# Reading a Nanobody Interface on a CheX-like Domain

An isoleucine on a strand gives this site its character. Its side chain offers a greasy surface, and its backbone offers hydrogen-bonding groups, so a binder can use both at once. The strand belongs to the target, a chemotaxis phosphatase CheX-like domain-containing protein from bacteria, and the binder is a nanobody. Every pose and every verdict below is a structure prediction model's opinion, not a laboratory measurement.

Target sequence: MKMELIQPFINAADAVFAEALQAPTKIVDLTMDEETYRRKGVAAHILIKGEIEGRVILDLAPDVAMKVASHLAGAEVPESDQVVRETVCELANMVIGNSVTLLNDQGFRFKVFPPEVHMNEQGLAGSVDTEAMVMCIETPCGPAYLNLALHYLRRRRRERDATPVAE

Starting nanobody sequence: QVQLVESGGGLVQAGGSLRLSCAASGSISDFKILGWYRQAPGKQRELVAAIVSSDKITYADSVKGRFTLSRDNAKNTVYLQMNSLKPEDTAVYYCNVLLRDDYWGQGTQVTVSS

Co-folded model of the target and the binder:
């Protein structure tokens, strides 16, 4: 596991929830080596490809997502699968945006794909070739889970030593 | 700004014990994650043991039951007690604290001979 790849996402997730809920948050659990991650609620999956490769999952129970939605809207919102999906997707986009800025400043080149939201329980394929870290952030609305499996792509350096093309 | 200094590494025979210490030069009371990582020759840095802000402790599966993480808040110090050491535990051990920023020590070498 690569802490320097993981830290931007941890800091981003903690900051996003603290700002969205205007209250401090706390990391209350950390587990490792999950080969198959089982979704705990509604999960946004973010694929990353390039010099950094893997995936990030932000996972909230539906009732937690609804409470966050109400805070973001400044009013009680109707309970619906669409509101839950939109809330989890929005939180994931904010986490990604903050994390990408920090990683780009370190000179890494990579592409981040839009979040894909999954609501129905399914066993998820694990990170067989990459250790995963599952972190629980306690918020006033309940727990939020961040599952991180990221690694460096080792083969790119040889392709970069190829003779440059004249402009 | 926080500085971390590791100590307690060395050469030990398999089955032996070592205790690593990490002294912090600034307040780490507001840590998000505080713990130990290691990097073996030719391998990537991996988590060994960490405390999260709820005081729950997590261990890598390879060290569970053999290593114990503890801390002394008055001394601003975190410890790693390593028992039943194996040659595969040979690595540079790094102390790390995640506050707002990430802080790393310089590392201490642990070598376990067979």
């Amino acid at each position: 596991m690569k802490m320097e790849l993981i830290q931007p996402f941890i800091n981003a997730a903690d900051a996003v929830f603290a700002e969205a809920l205007q209250a401090p948050t706390k990391i209350v659990d950390l587990t490792m080596d999950e080969e198959t991650y089982r979704r705990k609620g509604v999960a946004a999956h973010i694929l990353i490809k390039g010099e950094i490769e893997g995936r990030v999952i932000l996972d909230l129970a539906p009732d937690v997502a609804m409470k966050v939605a109400s805070h973001l809207a400044g009013a009680e919102v109707p309970e619906s699968d669409q509101v839950v999906r939109e809330t989890v997707c929005e939180l994931a986009n904010m986490v990604i945006g903050n994390s990408v800025t920090l990683l780009n400043d370190q000179g890494f080149r990579f592409k981040v794909f839009p979040p894909e939201v999954h609501m129905n329980e399914q066993g998820l394929a694990g990170s067989v070739d990459t250790e995963a870290m599952v972190m629980c952030i306690e918020t006033p609305c309940g727990p939020a889970y961040l599952n991180l499996a990221l690694h460096y792509l080792r083969r790119r350096r040889r392709e970069r030593d190829a003779t440059p093309v004249a402009e | 700004q926080v500085q971390l200094v590791e100590s307690g590494g060395g050469l030990v025979q398999a089955g032996g014990s070592l205790r690593l210490s990490c002294a912090a030069s600034g307040s780490i009371s507001d840590f998000k994650i505080l713990g130990w990582y290691r990097q073996a020759p030719g391998k990537q840095r991996e988590l060994v043991a960490a405390i999260v802000s709820s005081d729950k402790i997590t261990y890598a599966d390879s060290v569970k039951g053999r290593f114990t993480l503890s801390r002394d808040n008055a001394k601003n110090t975190v410890y790693l007690q390593m028992n039943s050491l194996k040659p595969e535990d040979t690595a540079v051990y790094y102390c790390n604290v995640l506050l707002r920023d990430d802080y790393w020590g310089q590392g201490t070498q642990v070598t376990v001979s067979s």

Both chains are numbered sequentially from their first residue, so the nanobody numbers follow no antibody scheme.

The isoleucine is the target's I27, in the strand segment from K26 to D33. Beside it lies a target helix that presents M3, E4, Q7, I10, N11 and D14. In the starting nanobody, CDR2 runs along the strand: V52 packs against I27, V28, D29 and L30, while S53 and S54 hydrogen-bond to the strand's backbone. K56 forms a salt bridge with D29. In CDR1, I33 rests on I27 and K32 pairs with D14. CDR3 reaches the helix more lightly, with L98 and D102 both against Q7. This nanobody is the first working design.

## The strand contacts of CDR1 and CDR2

The first mutant combines I33T, S53A and T58I. The predicted affinity conferred by this trio trails that of the working design by a wide margin, so the working design stands. Before the change, binder I33 packs on I27, the S53 side chain hydrogen-bonds to the backbone of I27, and T58 does the same to the backbone of L30 while packing on L30 and T31. The mutant has no reliably predicted pose. Alanine and isoleucine cannot make side-chain hydrogen bonds, which may contribute, but the three effects cannot be separated.

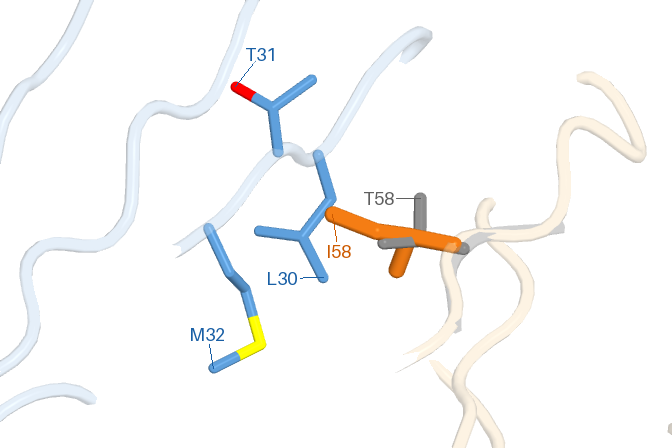
T58I in the binder, with the old side chain in gray, the new one in orange and target residues L30, T31 and M32 in blue. The close-ups each come from a single predicted structure, whose polar contacts are dashed; the text counts only contacts that most of the models share.

## The helix-facing position of CDR3

The next mutant carries L98E. According to the structural model, this substitution decreases binding to the target, and the working design is kept. L98 sits in CDR3, where it packs on the target's Q7. With glutamate there, the model settles on no dependable pose. A plausible reason is charge: the substitution puts a negative group on a face of the helix that already carries D14.

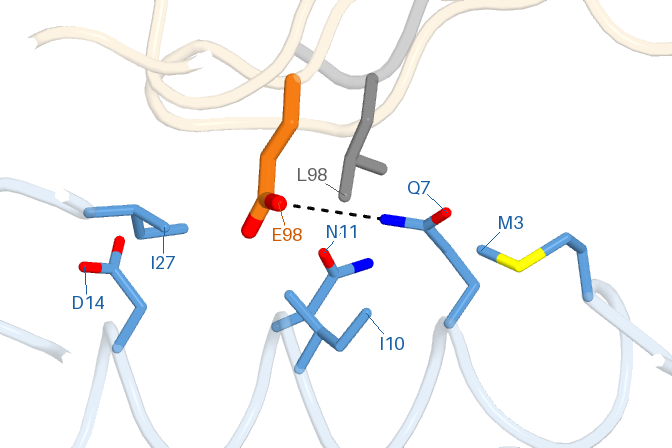
L98E in the binder, shown with target residues M3, Q7, I10, N11, D14 and I27.

At the same position, another mutant carries L98Y. L98Y on this target is a probable improvement, and it becomes the working design. Where leucine meets only Q7, tyrosine packs on I10, N11 and I27 and hydrogen-bonds to N11 and D14. Binder K32 also comes to pack on D14. The likely benefit is that an aromatic ring with a polar hydroxyl suits a surface that mixes greasy and polar residues. One backbone hydrogen bond between S54 and I27 disappears, evidently at an affordable cost in the prediction.

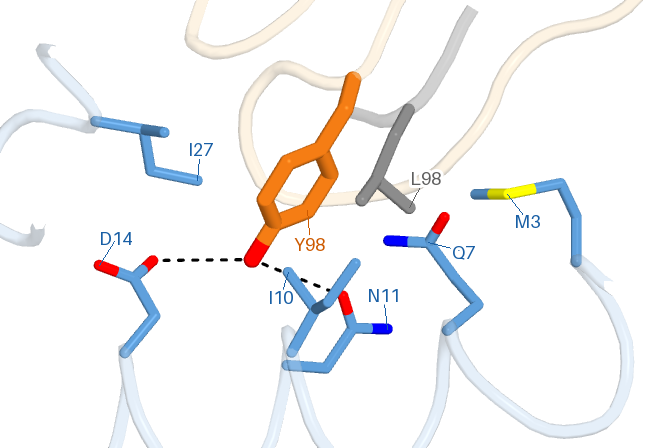
L98Y in the binder, shown with target residues M3, Q7, I10, N11, D14 and I27.

## CDR2 along the strand

The following mutant carries S54P. Introducing it is predicted to lower binding to the target, so L98Y remains the working design. S54 lies in CDR2, where its side chain hydrogen-bonds to the backbone of V28 and packs on that residue. P54 keeps no lasting contact with the target. Proline's side chain has no hydroxyl, which probably accounts for the missing hydrogen bond.

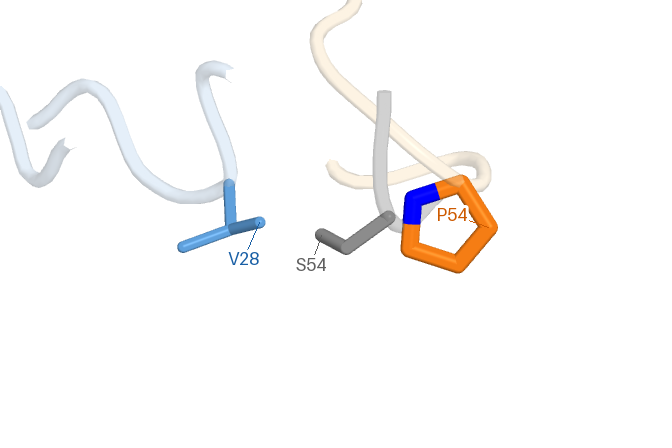
S54P in the binder, shown with target residue V28.

One position earlier, a mutant carries S53R. Predicted binding under S53R is strongly impaired, and the substitution is dropped. In the working design, S53 packs on the target's K26, and it bonds to the backbone of I27 through both its own backbone and its side chain. R53 retains only the backbone-to-backbone bond. Arginine is also long and positively charged, a poor match for neighboring K26, which carries the same charge.

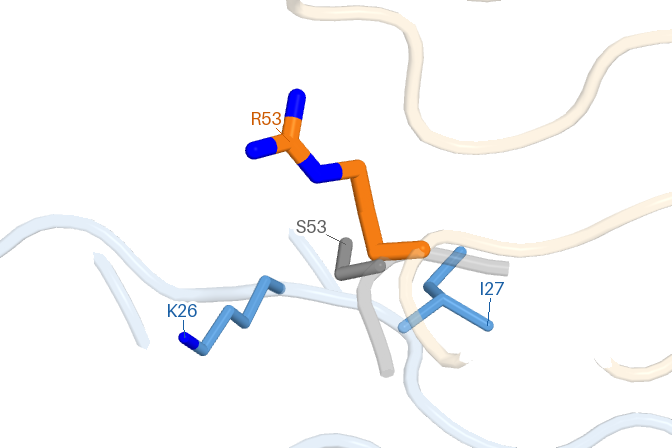
S53R in the binder, shown with target residues K26 and I27.

Next comes V52I. The predicted affinity it confers falls far short of that of the working design, which is retained. V52 lies against I27, V28, D29 and L30, a broad set of contacts for a small side chain. With isoleucine, no trustworthy pose emerges. The chemistry hardly changes, since both residues are greasy, so the extra bulk is the natural suspect. Without a clear pose, that remains a guess.

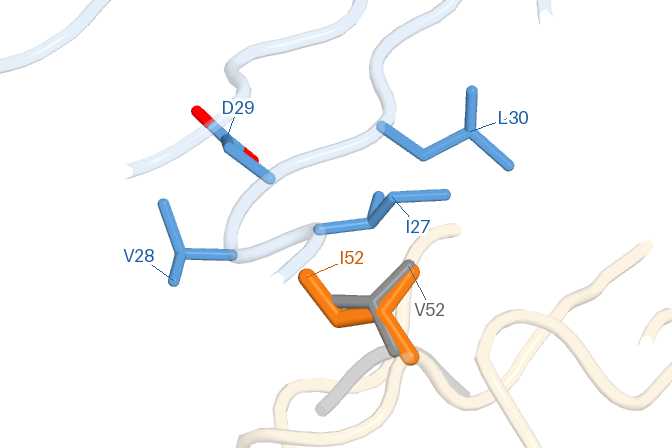
V52I in the binder, shown with target residues I27, V28, D29 and L30.

Farther along CDR2, a mutant carries K56Y. According to the structural model, this substitution greatly decreases binding to the target, and the working design is unchanged. K56 packs on the target's D29 and forms a salt bridge with it. The tyrosine mutant yields no firm pose. Tyrosine is neutral at ordinary pH and cannot replace the lysine's charge pairing, a likely reason for the loss.

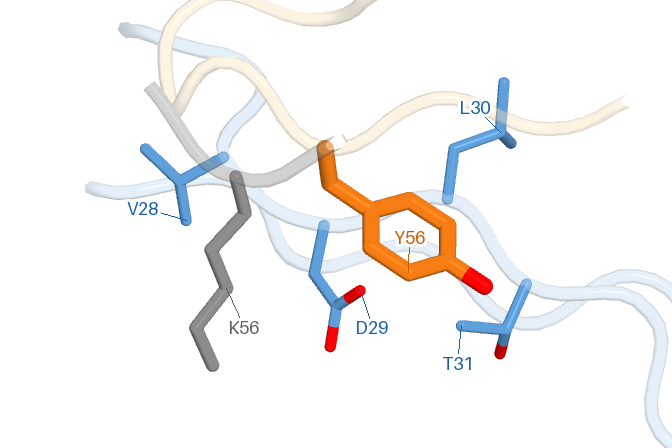
K56Y in the binder, shown with target residues V28, D29, L30 and T31.

Another mutant combines I33L, V52M and S53D. This trio on the target is a probable and severe impairment, and none of it is carried forward. L33 packs on L30 instead of I27. M52 keeps I27, D29 and L30 but gives up V28. D53 still packs on K26, and its side chain still bonds to the backbone of I27, but its backbone bond to that residue is gone. K32 loses its packing on D14 and I27. The strand contacts are rearranged rather than erased, and the prediction cannot say which substitution matters most.

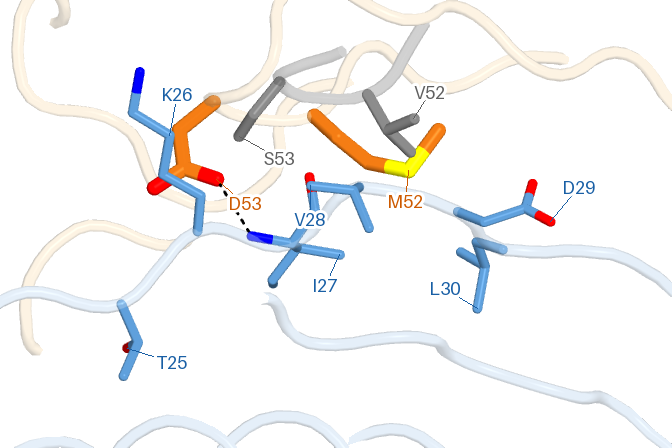
V52M and S53D in the binder, shown with target residues T25, K26, I27, V28, D29 and L30.

Near the end of this stretch, a mutant carries T58K. Introducing it is predicted to lower binding substantially, so the working design stays. T58 packs on the target's L30, and its side chain hydrogen-bonds to that residue's backbone. With K58 the pose is no longer well defined. A long, charged side chain is probably a poor substitute for a compact one resting on leucine.

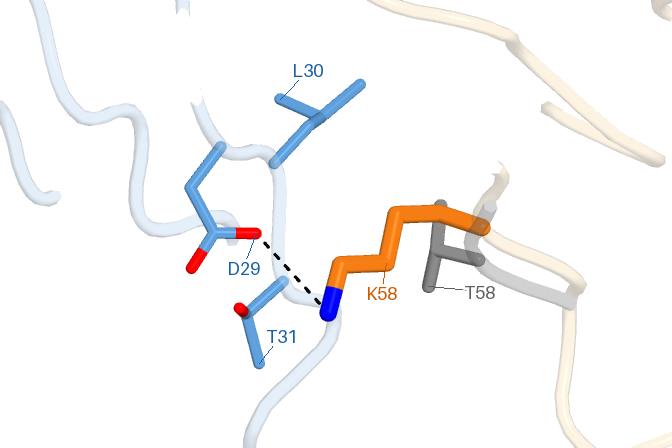
T58K in the binder, shown with target residues D29, L30 and T31.

## The far end of CDR3

A mutant now combines R100S, D101E and D102N. Predicted binding under this trio is improved, and all three substitutions enter the working design alongside L98Y. Neither R100 nor D101 holds a lasting contact with the target, and neither do their replacements. The visible change is at 102: D102 packs on Q7, whereas N102 hydrogen-bonds to Q7 and N11. A neutral amide may suit these two amide-bearing target residues, but the trio was tested only together, so N102 cannot be given the credit.

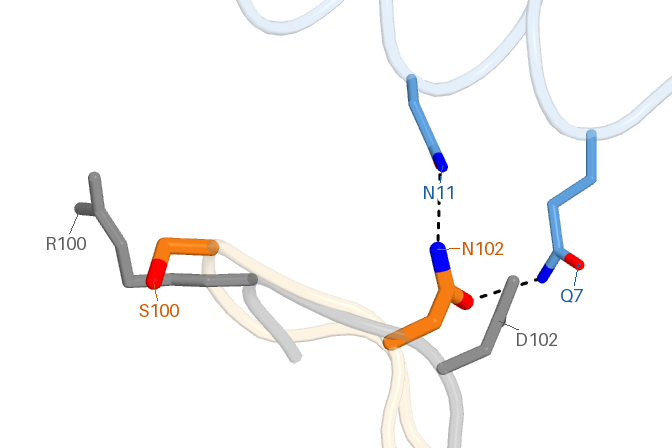
D102N and R100S in the binder, shown with target residues Q7 and N11.

## Position 53 and its aromatic neighbor

The next mutant returns to CDR2 with S53G. The predicted affinity conferred by S53G trails that of the working design, which is kept. Glycine preserves the backbone bond to I27 but loses the packing on K26 and the side-chain bond to the backbone of I27. Having no side chain beyond hydrogen, it cannot supply either. Elsewhere, K32 loses a hydrogen bond to T25, and V52 loses its contact with L30.

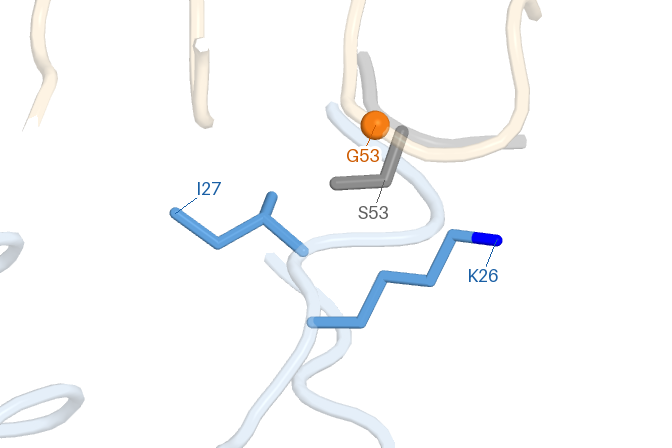
S53G in the binder, shown with target residues K26 and I27.

In CDR3, a mutant carries Y98F. According to the structural model, the substitution decreases binding to the target, so Y98 stays. This is a revealing comparison, because the two side chains differ only by a hydroxyl. F98 still packs on N11, D14 and I27, and even adds I10, but the hydrogen bond to D14 is gone. So is the one between K32 and T25. The aromatic surface alone appears not to be enough; the hydroxyl probably matters too.

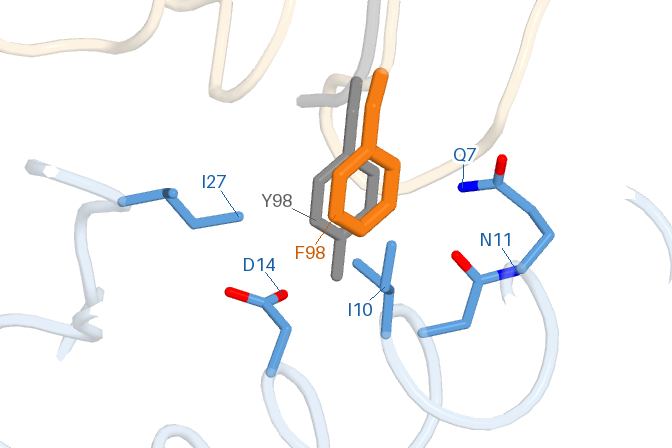
Y98F in the binder, shown with target residues Q7, I10, N11, D14 and I27.

Back in CDR2, a mutant carries S53N. S53N on this target is a probable impairment, and a large one; the working design does not change. N53 still packs on K26 and keeps the backbone bond to I27. What it loses is the side-chain hydrogen bond to the backbone of I27. Asparagine is polar but larger than serine, so polarity alone seems insufficient here.

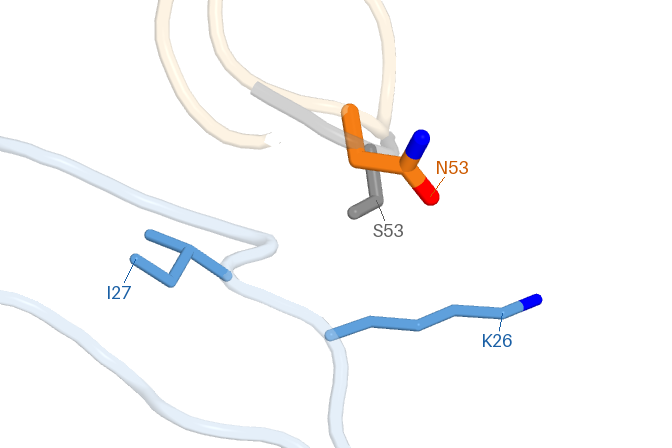
S53N in the binder, shown with target residues K26 and I27.

Next, a mutant carries Y98S. Introducing it is predicted to lower binding markedly, and tyrosine is retained. The whole pose shifts. S98 hydrogen-bonds to Q7, but the contacts of Y98 with N11, D14 and I27 vanish, as does the packing of K32 on D14. New backbone hydrogen bonds from L99 to Q7 and from S100 to N11 do not rescue the prediction. Serine keeps a hydroxyl but lacks the ring, which probably explains the lost packing.

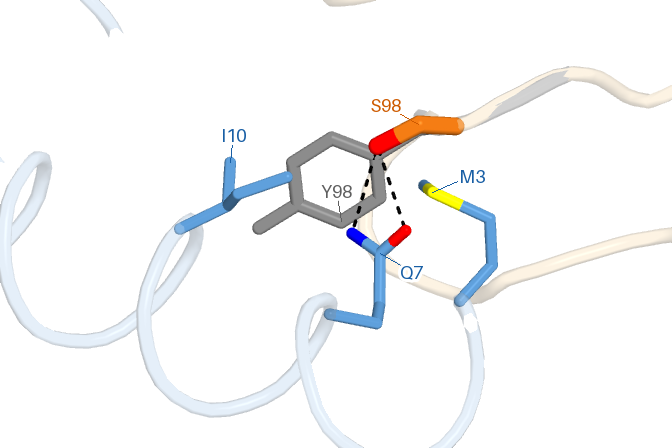
Y98S in the binder, with the old binder laid onto the new pose and target residues M3, Q7 and I10 shown.

## CDR2 and CDR3 together

A further mutant combines S54I, N96S and Y98R. Predicted binding under this trio is severely impaired, and the working design is untouched. S54 supplies its bond to the backbone of V28, Y98 supplies the packing and the bond to D14, and N96 only grazes Q7. The mutant has no well-defined pose. Isoleucine cannot replace the serine's hydrogen bond, one likely contribution, but the share owed to each substitution is unknown.

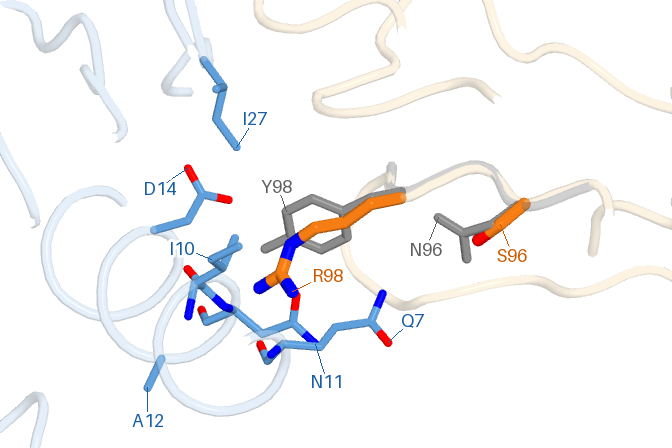
Y98R and N96S in the binder, laid onto the earlier design's pose, with target residues Q7, I10, N11, A12, D14 and I27.

The next mutant carries S53L. The predicted affinity conferred by S53L is far below that of the working design, so S53 remains. L53 makes only fleeting contact with I27, and the packing on K26 and both hydrogen bonds to I27 are lost. Nearby, V52 loses L30 and S54 loses its packing on V28. A bulky, greasy side chain is probably ill-suited to a place where a small polar one fits.

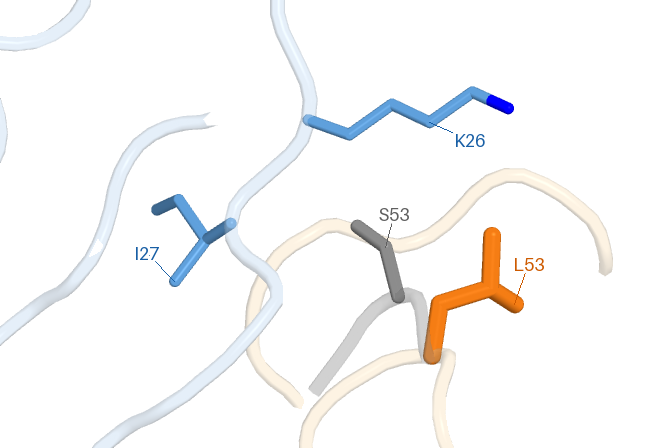
S53L in the binder, shown with target residues K26 and I27.

## The base of CDR3 and its aromatic contact

A mutant now carries N96G. According to the structural model, this substitution increases binding to the target, and it joins the working design. N96 has only a marginal contact with Q7, and G96 has none that lasts. The gains appear elsewhere: T58 packs on M32, the backbone of D61 hydrogen-bonds to D33, and Y98 packs on I10. A like-charge approach between D61 and E131 also disappears. How a change at 96 would produce these effects is not clear from the contacts.

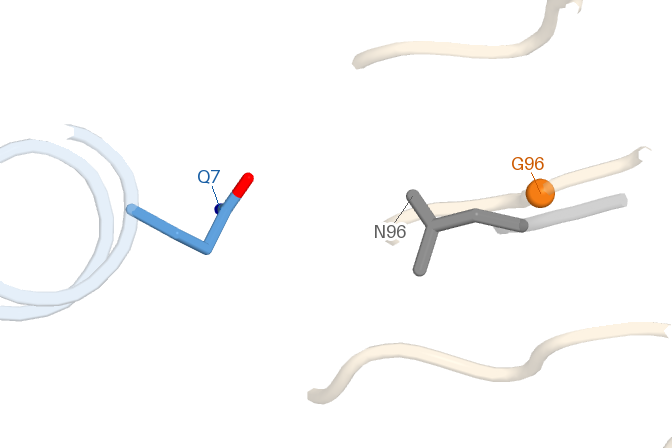
N96G in the binder, shown with target residue Q7.

At position 98, a mutant carries Y98V. Y98V on this target is a probable impairment of large size, and the working design keeps its tyrosine. V98 packs only on Q7, giving up I10, N11, D14 and I27 along with the hydrogen bond to D14. K32 loses its bond to T25 and its packing on I27. Valine is greasy, but it is probably too small to cover the same surface and has no hydroxyl.

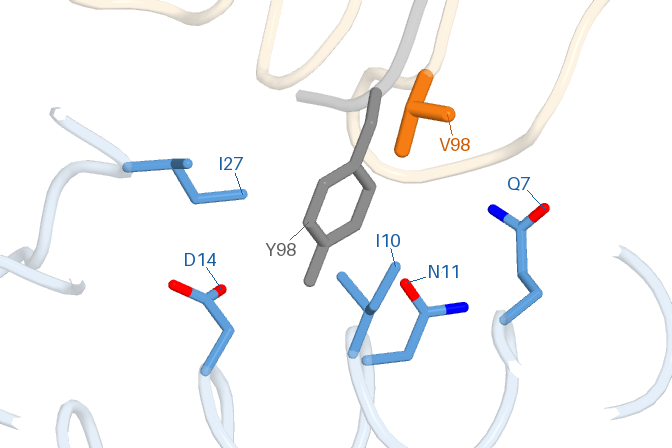
Y98V in the binder, shown with target residues Q7, I10, N11, D14 and I27.

## The assembled interface

The best design overall is the working design that carries L98Y, R100S, D101E, D102N and N96G. It is predicted to bind far better than the starting nanobody, with a confidently modelled interface.

Final nanobody sequence: QVQLVESGGGLVQAGGSLRLSCAASGSISDFKILGWYRQAPGKQRELVAAIVSSDKITYADSVKGRFTLSRDNAKNTVYLQMNSLKPEDTAVYYCGVYLSENYWGQGTQVTVSS

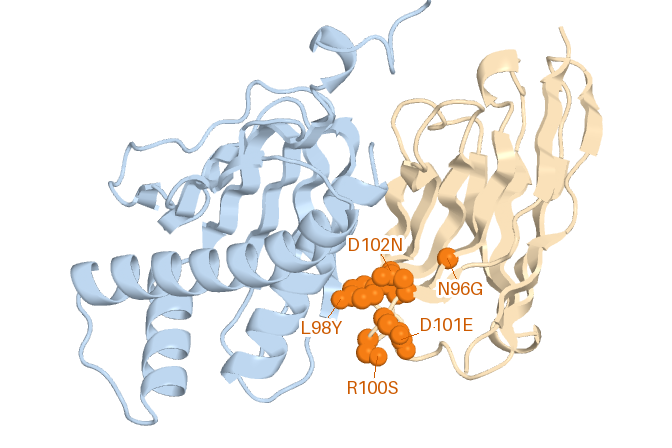
The whole final complex, with the target in pale blue, the binder in pale orange and the side chains that differ from the start as orange spheres.

## What this target wants from a binder

The predictions favor a nanobody that holds the K26–D33 strand with CDR2 and reaches the M3–D14 helix with CDR3. On the helix side, position 98 carries the most instructive lesson. It favors tyrosine, which joins a broad aromatic surface to a hydroxyl that can bond to D14. Phenylalanine keeps the surface, serine keeps a hydroxyl, and valine keeps some greasiness, yet each is predicted to be worse. Glutamate also fared worse in the earlier background, and arginine failed only in company.

Along the strand, position 53 favors serine. Arginine, glycine, asparagine and leucine each lose its side-chain bond to the backbone of I27 and are predicted to be worse; alanine and aspartate were tried only in losing combinations. Position 54 also favors a small hydroxyl-bearing residue, with proline the only substitution tested alone. Position 52 favors valine, and even isoleucine is predicted to cost a great deal. Position 56 favors a positive charge opposite D29, and position 58 favors threonine over lysine. At position 33, isoleucine is the safer choice, though its alternatives appeared only in groups.

Some lessons stay tentative. Glycine at 96 is favored for reasons the contacts do not settle, and asparagine at 102 looks useful beside Q7 and N11 but came with two other changes. The predictions advise against placing negative charge at position 98, adding bulk at 52 or 53, and giving up the hydrogen bonds to the strand's backbone.